The target was a DUF2218 domain-containing protein from Corynebacterium, and the sequence used here may be a single domain of it. The binder was an antibody Fv, with a heavy chain (HC) and a light chain (LC). Structures were modelled, and whether a mutation helped, hurt or made no difference to binding was likewise judged by computation, not measured.

Target sequence: MLYSHALVLTQRPARYGKQMAAHFAHKLETSWDGEMGTLLFVGRGKDCDDPRFAYEGTAVVTMTCVEQGLDIVIDAPEELLSRFEGVVVRHLVRFGASEDLAVTFEQKQRAE

The site lay mostly on the target's β-strands, with a few loop residues at its edges. Its strands offered many threonines (T30, T38, T58, T60s neighbours T62 and T64) and greasy side chains (M1, M36, L40, V42, V60). Acidic residues were scattered around them: E29, D33, E35 and E67 in loops, D75 in a strand. R110 added a positive charge.

Starting binder, HC then LC: VH: QVQLQQSGPGLVKPSGTLSLTCAVSGASVTSAYSWSWVRQSPGRGLEWIGGILRSGTTLYSPSLKSRVTMSVDQPKNQFSLHLTSVTAADTAVYYCARQERLIQYWGQGTLVTVSS VL: DIQLTQSPSSLSVSVGDRVTITCRASQAIKFLLAWYQQKPGKAPKLLLYAAKVLQSGVPSRFSGSGSGTDFTLTISSLQPEDFATYYCQHTSKKPFFGGGTKVEIK

Computed backbone of the complex, before any changes:
């Protein structure tokens, strides 16, 4: 099973993790505990009128503060990984524009 | 693949110290995940003992906090549990674990008996 | 700290039955709940996380629901290999477990 991973280099990982969770909180189930958070993207089917939810399956974005910055994992059906990489990149790049925040995802194979 | 291998004595005398080590292979002990210890007394449920977050923060169950320490040995790729002043009530199967999410790995379990 | 109360503590069921196990949190925990299966002599196995997302390799007869304080694990049609004890766990920095539910095949 593929998943997406990024390590966002920053001295302010908790600020961006909290900001991501807060931004999505009124549209999605989200959490942030100060060091780790989760965004839960639940699709409403391909026929949904709102294109933000017009897909099948669930994407789970986990953000964890680590020494070098913000560690981000996306667990989703393979066909949705690039879509949610784009969602995360677009929002974090905008939030971190003042420090030119760079977000680069790599798709990795899970052991098992 | 990630594997967790436990080691340590299975018999500890009352008032002694229970010491267990979990060797990690297939991933760095400094990876993005938390590492924890869980125990299960005979015929009872799972009890979270404590864990080490990736930030280095250690958190302990309130009931054990005064007797427990946990540490990471980065060069050996291991993490460890120490529980002091043990009594028969600490007799349990002890598991190390990689906490949270899609990949959840457990050690093989170590029965530790506290007996004179 | 969050306490999790599971019910029932045990149940006896037949193959093919729909099984429902509940987990109640002492405070709202949103969707931050995981479910584990444990068979005698083995380490627990993760079944679901985020209340309802199936772990890879888990049969589709397992499902989860709930948010806030009330959560359920459902087995739509019990199989003989589903005899086990089931635990809920709060996904947090202090990930306390529920007391467990032993499922026995009648």
């Amino acid at each position: 099973m593929l998943y997406s991973h990024a390590l966002v280099l920053t001295q302010r990982p908790a600020r961006y993790g909290k900001q991501m969770a807060a931004h999505f909180a009124h549209k999605l189930e989200t959490s942030w505990d100060g060091e780790m958070g989760t965004l839960l993207f639940v699709g409403r089917g391909k026929d949904c009128d709102d294109p933000r939810f017009a897909y099948e399956g669930t994407a789970v974005v986990t953000m964890t503060c680590v020494e070098q910055g913000l560690d981000i994992v996306i667990d989703a059906p393979e066909e949705l990984l690039s879509r949610f990489e784009g969602v995360v990149v677009r929002h974090l790049v905008r939030f971190g524009a003042s420090e030119d925040l760079a977000v680069t995802f790599e798709q990795k194979q899970r052991a098992e | 693949q990630v594997q967790l291998q436990q080691s340590g004595p299975g018999l500890v005398k009352p008032s002694g110290t229970l010491s267990l080590t979990c060797a990690v292979s297939g991933a760095s002990v400094t990876s993005a995940y938390s590492w924890s210890w869980v125990r299960q007394s005979p015929g009872r449920g799972l009890e979270w003992i404590g864990g080490i977050l990736r930030s280095g923060t250690t958190l302990y169950s309130p009931s054990l906090k005064s007797r427990v320490t946990m540490s990471v040995d980065q060069p050996k790729n291991q993490f460890s549990l120490h529980l002091t002043s043990v009594t028969a009530a600490d007799t349990a199967v002890y598991y190390c674990a990689r906490q949270e999410r899609l990949i959840q790995y457990w050690g093989q379990g170590t029965l530790v008996t506290v007996s004179s | 700290d969050i306490q999790l109360t599971q019910s029932p503590s045990s149940l006896s069921v037949s193959v093919g039955d729909r099984v429902t196990i509940t987990c109640r949190a002492s405070q709202a925990i949103k969707f931050l709940l995981a479910w584990y299966q444990q068979k005698p002599g083995k380490a627990p196995k993760l079944l679901l996380y985020a209340a309802k997302v199936l772990q890879s390799g888990v049969p589709s007869r397992f499902s989860g629901s709930g948010s806030g304080t009330d959560f359920t694990l459902t087995i739509s049609s019990l199989q003989p290999e589903d005899f086990a004890t089931y635990y809920c766990q709060h996904t947090s920095k202090k990930p306390f477990f529920g007391g467990g539910t032993k499922v026995e095949i009648k």

Residues are numbered sequentially along each chain. In the starting model, HC R54 paired with target D71 and lay against V66, while HC S55 hydrogen-bonded to E35. HC R101 paired with D75 and contacted T62, but sat near the like charge of R110. On the light chain, K30 hydrogen-bonded to the backbone of T30, F31 packed among E29, T30, T38 and L40, L32 covered S31, Y49 met V60, and K93 met D33. This binder was the first template.

Trial 1 was the mutation HC S34A, in CDR-H1. Predicted binding was unchanged, and the template stayed as it was. Neither the serine nor the alanine had a steady contact with the target, so losing one hydroxyl there probably mattered little in this context.

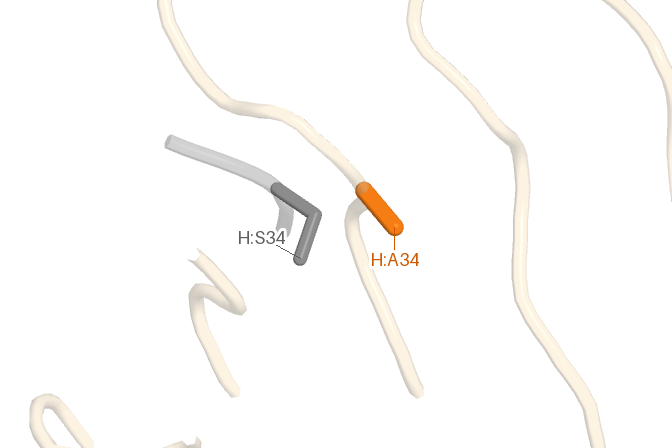
HC S34A, with the old side chain in gray and the new one in orange; no target residue, which would be blue, is close enough to be drawn. The close-ups each come from a single predicted structure, whose polar contacts are dashed; some don't hold up in repeat predictions, and the text doesn't count them.

Trial 2 was HC S55K, in CDR-H2. The mutant ranked higher than the template and replaced it. S55 had hydrogen-bonded to target E35; K55 made only slight contact with that residue, but the neighboring HC R54 now formed a salt bridge with it. A likely reason is that a second positive charge suited the acidic surface around E35, even without a firm contact of its own.

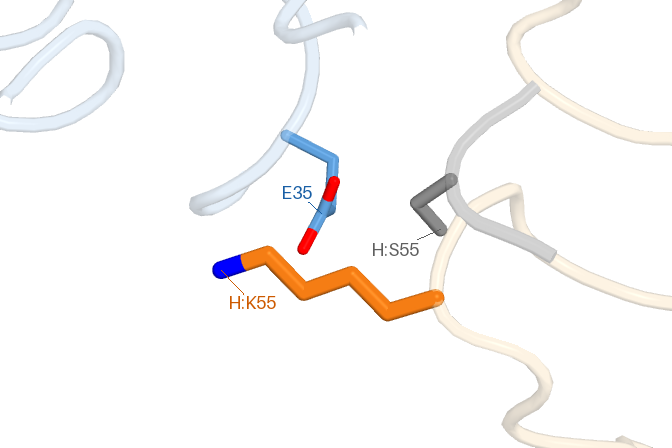
HC S55K beside target E35.

Trial 3 was LC L32Q, in CDR-L1. It was predicted to be strongly deleterious, so the template kept L32. The leucine had covered target S31, whereas the glutamine scarcely reached it. Glutamine is polar and costs more to bury than leucine, which may explain the loss.

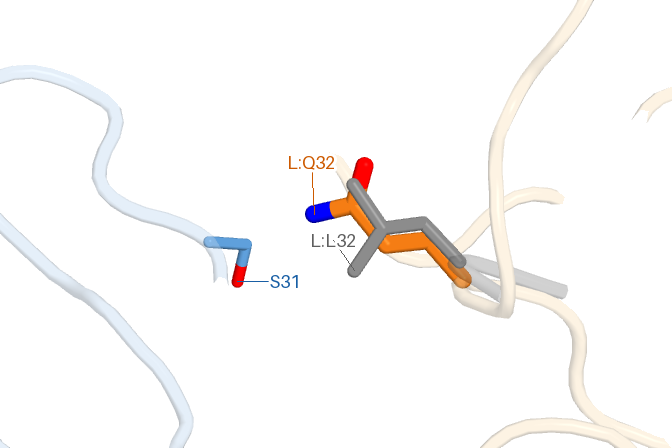
LC L32Q beside target S31.

Trial 4 combined HC R54L with three CDR-L1 mutations, LC K30Y, LC F31Y and LC L32F. Together they ranked far lower, and none was kept. The model no longer placed any of the four residues reliably against the target. In the template, R54 had paired with E35, hydrogen-bonded to the backbone of C65 and packed against C65 and V66; K30 had hydrogen-bonded to the backbone of T30; F31 and L32 had held their places over E29, T30, T38, L40 and S31. Leucine cannot replace arginine's charge, nor tyrosine lysine's, which may have contributed, but the trial cannot assign blame to any one change.

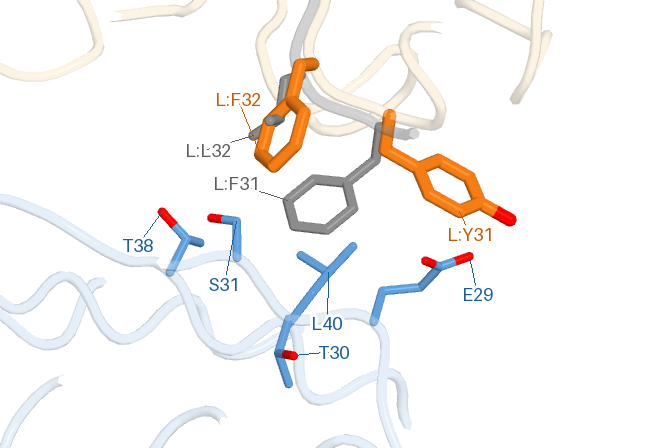
LC F31Y and LC L32F, laid onto the earlier pose, near target E29, T30, S31, T38 and L40.

Trial 5 was LC F31L alone. Predicted binding was greatly reduced, and F31 stayed. The phenylalanine had packed against target E29, T30, T38 and L40; with leucine, the model gave no dependable placement at all. Leucine is greasy too, so the loss suggests that the flat aromatic ring mattered here, not greasiness alone.

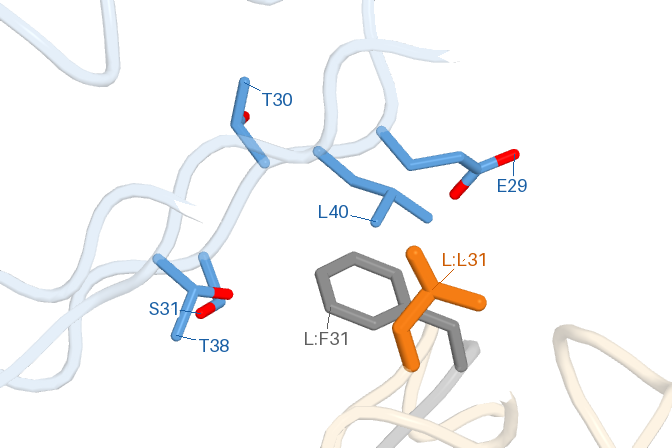
LC F31L near target E29, T30, S31, T38 and L40.

Trial 6 was HC I103R, in CDR-H3. Predicted binding was improved, and R103 entered the template. I103 had no steady contact with the target. R103 formed a salt bridge with D71 and lay along Y3 and V73. Elsewhere, HC T30 reached E67, HC Y33 reached T64 and HC R54 packed against E35, although R54 gave up its hydrogen bond to the C65 backbone. The new charge pairing with an acidic residue is the simplest explanation for the gain.

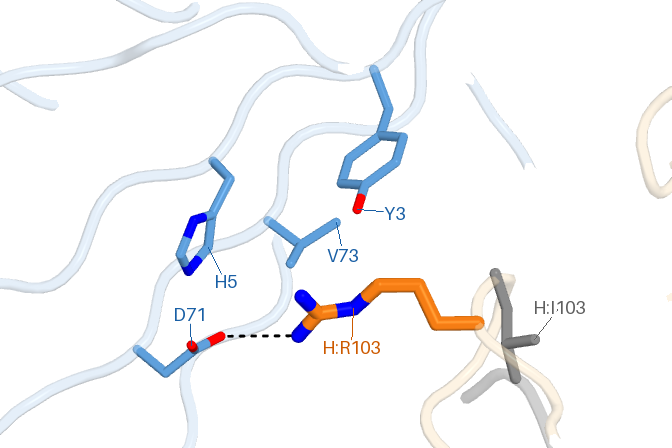
HC I103R near target Y3, H5, D71 and V73, with the old binder laid onto the new pose.

Trial 7 was HC T30N, in CDR-H1. The mutant ranked far lower, and the template was retained. T30 had touched target E67 and hydrogen-bonded to Q68; N30 held neither. HC Y33 also lost its packing on E35 and T64, and HC R54 its packing on E35. Asparagine is polar and could in principle have bonded there, so the side chain's chemistry alone does not explain so large a drop.

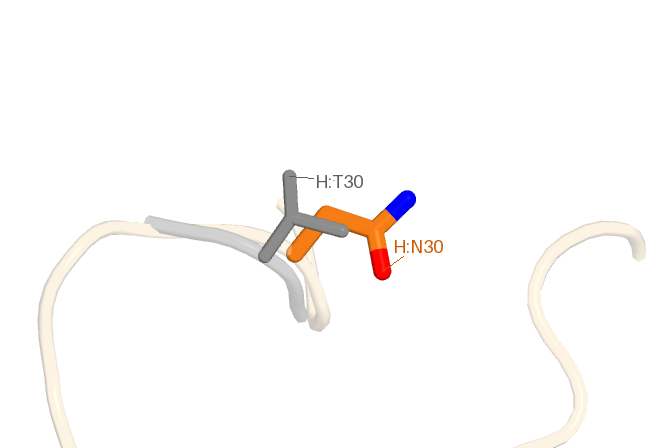
HC T30N, with the old binder laid onto the new pose; no target residue is close enough to be drawn.

Trial 8 was HC R54H, in CDR-H2. It was predicted to be deleterious, and R54 remained. The arginine had paired with target E35 and packed against E35, C65 and V66, while H54 kept only a faint contact with C65. The pose shifted: HC K55 took up a salt bridge with E35, HC R103 paired with D75 and HC L102 met T62, but HC T30 and Y33 lost contacts with E67, E35 and T64. Histidine is shorter than arginine and mostly uncharged at neutral pH, so it was probably a poorer match for this acidic patch.

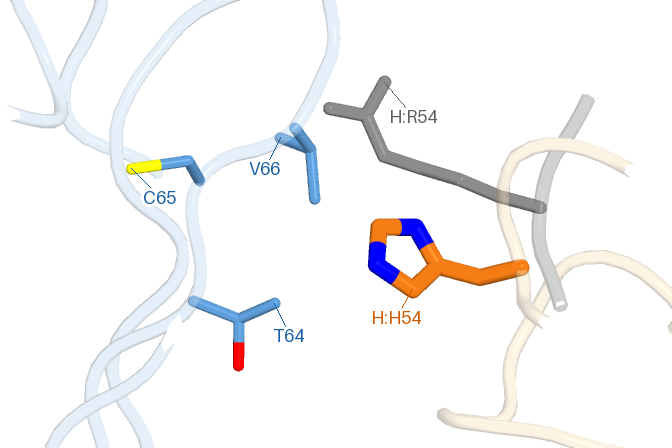
HC R54H near target T64, C65 and V66, with the old binder laid onto the new pose.

Trial 9 was LC Q55N, in CDR-L2. Predicted binding was unchanged, and the template kept Q55. Both side chains made only marginal contact with target R110. They carry the same amide group and differ by one carbon, so a neutral result is unsurprising.

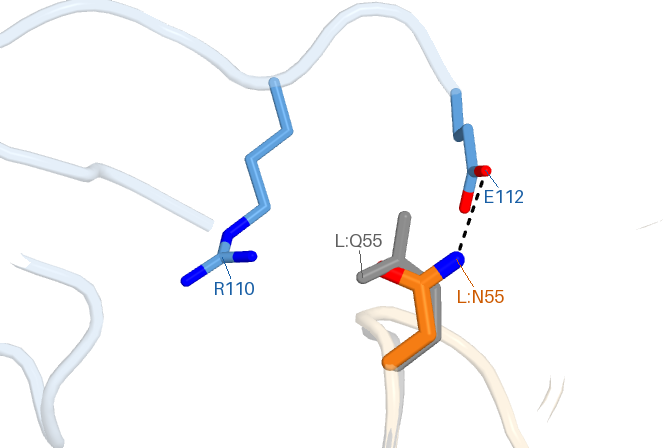
LC Q55N near target R110 and E112.

Trial 10 joined HC T30P and HC Y33M with LC F31H and LC S56P. As a set they were predicted to be neutral, and none was carried forward. P30 lost the contacts with target E67 and Q68, and M33 kept T64 but not E35 or M36. H31 still packed against E29, T30 and L40 and added hydrogen bonds to E29 and T38; P56 kept the serine's contacts with M1 and R110. HC R101 moved from T38 and T62 to H5 and D71 as the pose shifted. Histidine is also a flat aromatic ring, which may be why the F31 pocket was still filled, but the separate effects of the four changes are unknown.

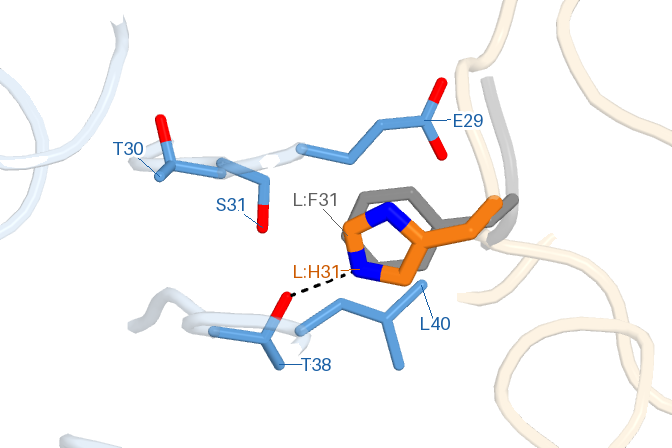
LC F31H near target E29, T30, S31, T38 and L40.

Trial 11 was HC S34A again, now on a template carrying K55 and R103. This time the mutant ranked far lower, and S34 stayed. Residue 34 still had no steady target contact in either form. The pose shifted, though: HC R101 paired with D71, HC R103 paired with D75, and HC T30 and Y33 let go of E67, E35 and T64. The contacts do not show why the same change was neutral before and so costly here.

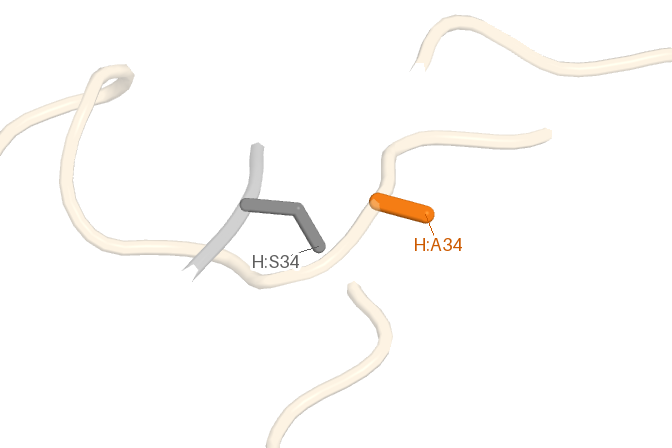
HC S34A on the later template; no target residue is close enough to be drawn.

Trial 12 was LC T91I, in CDR-L3. Predicted binding was greatly reduced, and the template was unchanged. T91 had only grazed target M36, and I91 lost even that. The pose shifted, with HC K55 pairing with E35 and HC R103 with D75, while HC T30 lost E67 and HC Y33 and R54 lost their packing on E35. Isoleucine lacks threonine's hydroxyl, but such a small direct contact does not account for the size of the drop.

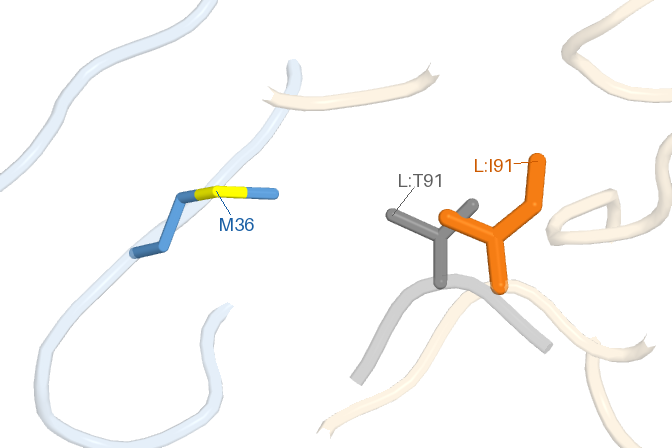
LC T91I near target M36.

Trial 13 was LC K52W, in CDR-L2. The mutation was predicted to be strongly deleterious, so K52 was kept. The lysine had made slight contact with target V42; the tryptophan packed against L40. Meanwhile HC R54 lost its packing on E35, and LC Y49 lost its packing on D75. The bulk of tryptophan may have disturbed more than its new greasy contact repaid.

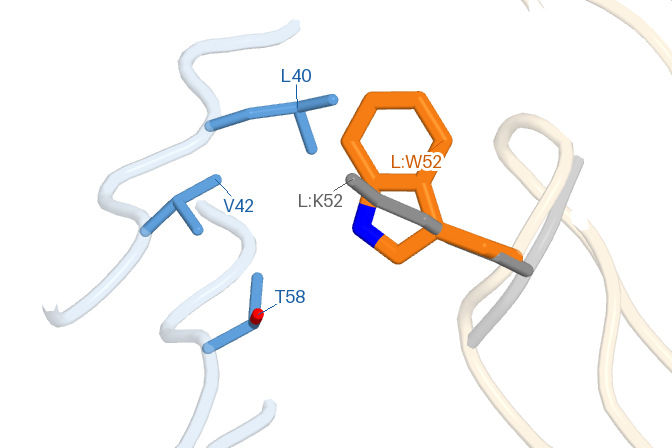
LC K52W near target L40, V42 and T58.

Trial 14 combined HC R101Y and HC L102W with LC F31N and LC Y49F. The set ranked far lower, and the template stood. None of the four residues was placed reliably in the model. Before, R101 had contacted target M36, T62 and T38, L102 had packed against Y3, V73 and D75, F31 had filled its usual pocket, and Y49 had met V60 and hydrogen-bonded to D75. Asparagine has no ring to fill the F31 pocket and phenylalanine has no hydroxyl to bond D75, but the result belongs to the group.

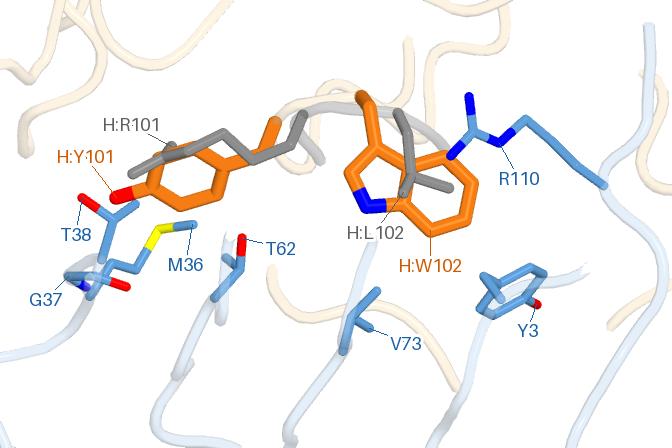
HC R101Y and HC L102W near target Y3, M36, G37, T38, T62, V73 and R110.

Trial 15 was HC L102Y alone. Predicted binding was reduced, and L102 was kept. The leucine had lain against target Y3, V73 and D75; the tyrosine turned to T38 and T62, with a hydrogen bond to T38. HC R54 regained the C65 backbone bond, but HC T30 lost E67, HC Y33 swapped T64 for D33, and HC R103 came near the like charge of R110. Tyrosine is larger and more polar than leucine, and its new bond apparently did not make up for these changes.

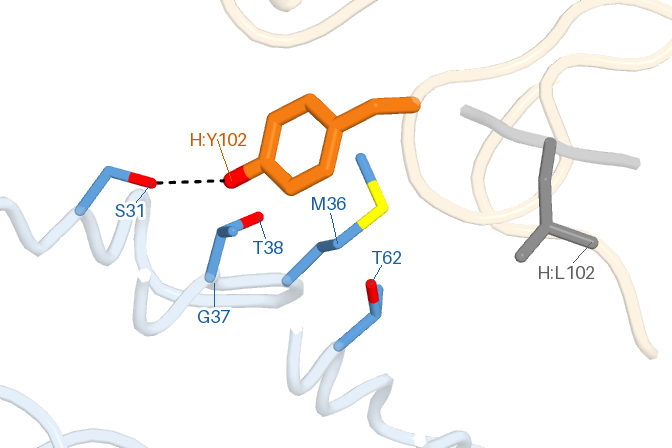
HC L102Y near target S31, M36, G37, T38 and T62, with the old binder laid onto the new pose.

Trial 16 was HC Y33R, in CDR-H1. It was predicted to be neutral, and the template kept Y33. The tyrosine had packed against target E35, M36 and T64. R33 kept M36 and T64 and formed a salt bridge with D33, while HC R54 lost its packing on E35. The new charge pair may simply have offset the lost aromatic contact.

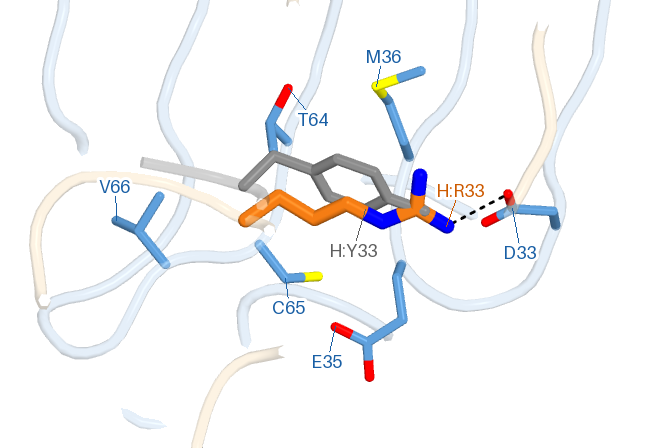
HC Y33R near target D33, E35, M36, T64, C65 and V66.

Trial 17 combined HC W35Q, HC R101G and HC Q104L with LC P95A. Predicted binding was improved, and all four mutations entered the template. Only R101 had steady target contacts, with M36, T62 and T38, and G101 gave up nearly all of them. Residues 35 and 104 of HC and 95 of LC touched nothing steadily before or after. HC Q1 gained A111, HC Y33 gained D33 and HC R54 regained the C65 backbone bond, while contacts with E67 and T64 were lost. R101's charge had no acidic partner in that template, so losing it may have cost little, but which of the four changes helped is unknown.

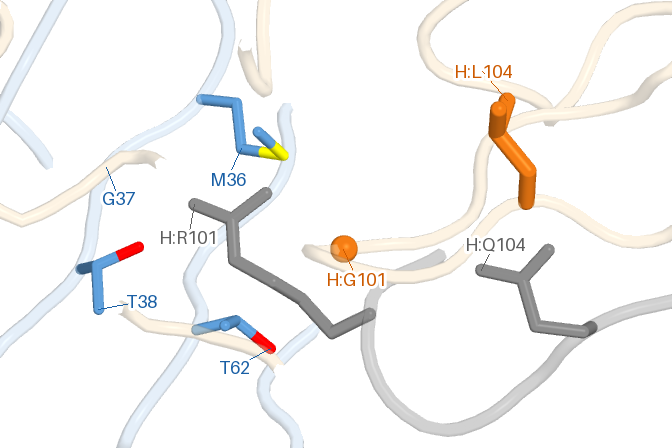
HC R101G and HC Q104L near target M36, G37, T38 and T62.

The template after trial 17 was the best design overall, predicted to bind far better than the starting binder. It carried HC W35Q, S55K, R101G, I103R and Q104L, and LC P95A.

Best design, HC then LC: VH: QVQLQQSGPGLVKPSGTLSLTCAVSGASVTSAYSQSWVRQSPGRGLEWIGGILRKGTTLYSPSLKSRVTMSVDQPKNQFSLHLTSVTAADTAVYYCARQEGLRLYWGQGTLVTVSS VL: DIQLTQSPSSLSVSVGDRVTITCRASQAIKFLLAWYQQKPGKAPKLLLYAAKVLQSGVPSRFSGSGSGTDFTLTISSLQPEDFATYYCQHTSKKAFFGGGTKVEIK

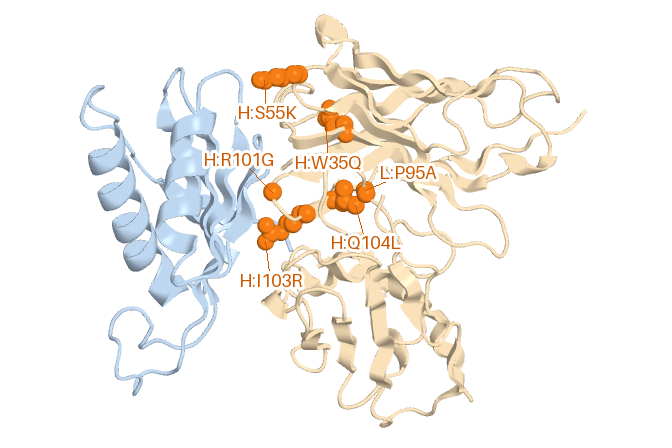
The whole complex, with the target in pale blue, the binder in pale orange and the side chains that differ from the start as orange spheres.

In this model, two regions carried the interface. On LC, the predictions favored a flat aromatic ring at 31, set among target E29, T30, T38 and L40. Phenylalanine served throughout, leucine alone was very costly, and histidine was tolerated within a neutral set; tyrosine and asparagine appeared only in sets that failed. Next to it, position 32 favored a greasy leucine over S31, and glutamine there is best avoided. LC K30, Y49 and V53 also contacted the target, at the T30 backbone, at V60, and at T58 and V60, but none was tested alone.

On HC, the predictions favored positive charge facing the target's acids. R54 and K55 both paired with E35 in the best design, and histidine at 54 was worse. R103 paired with D71 when it was introduced and with D75 in the best design, though it then also sat near R110, so more positive charge beside that residue looks unwise. Position 102 favored leucine over tyrosine; tryptophan was seen only in a failed set. Glycine at 101 came in with three other changes, so its own value is unproven.

Some positions were more forgiving. HC 33 accepted arginine, and methionine within a neutral set; LC 55 accepted asparagine. Others call for caution: tryptophan at LC 52, isoleucine at LC 91 and asparagine at HC 30 were all predicted to be very costly, although proline at HC 30 passed within a neutral set. HC S34A went from neutral to very costly as the template changed, a reminder to retest even a residue that does not touch the target whenever its surroundings change.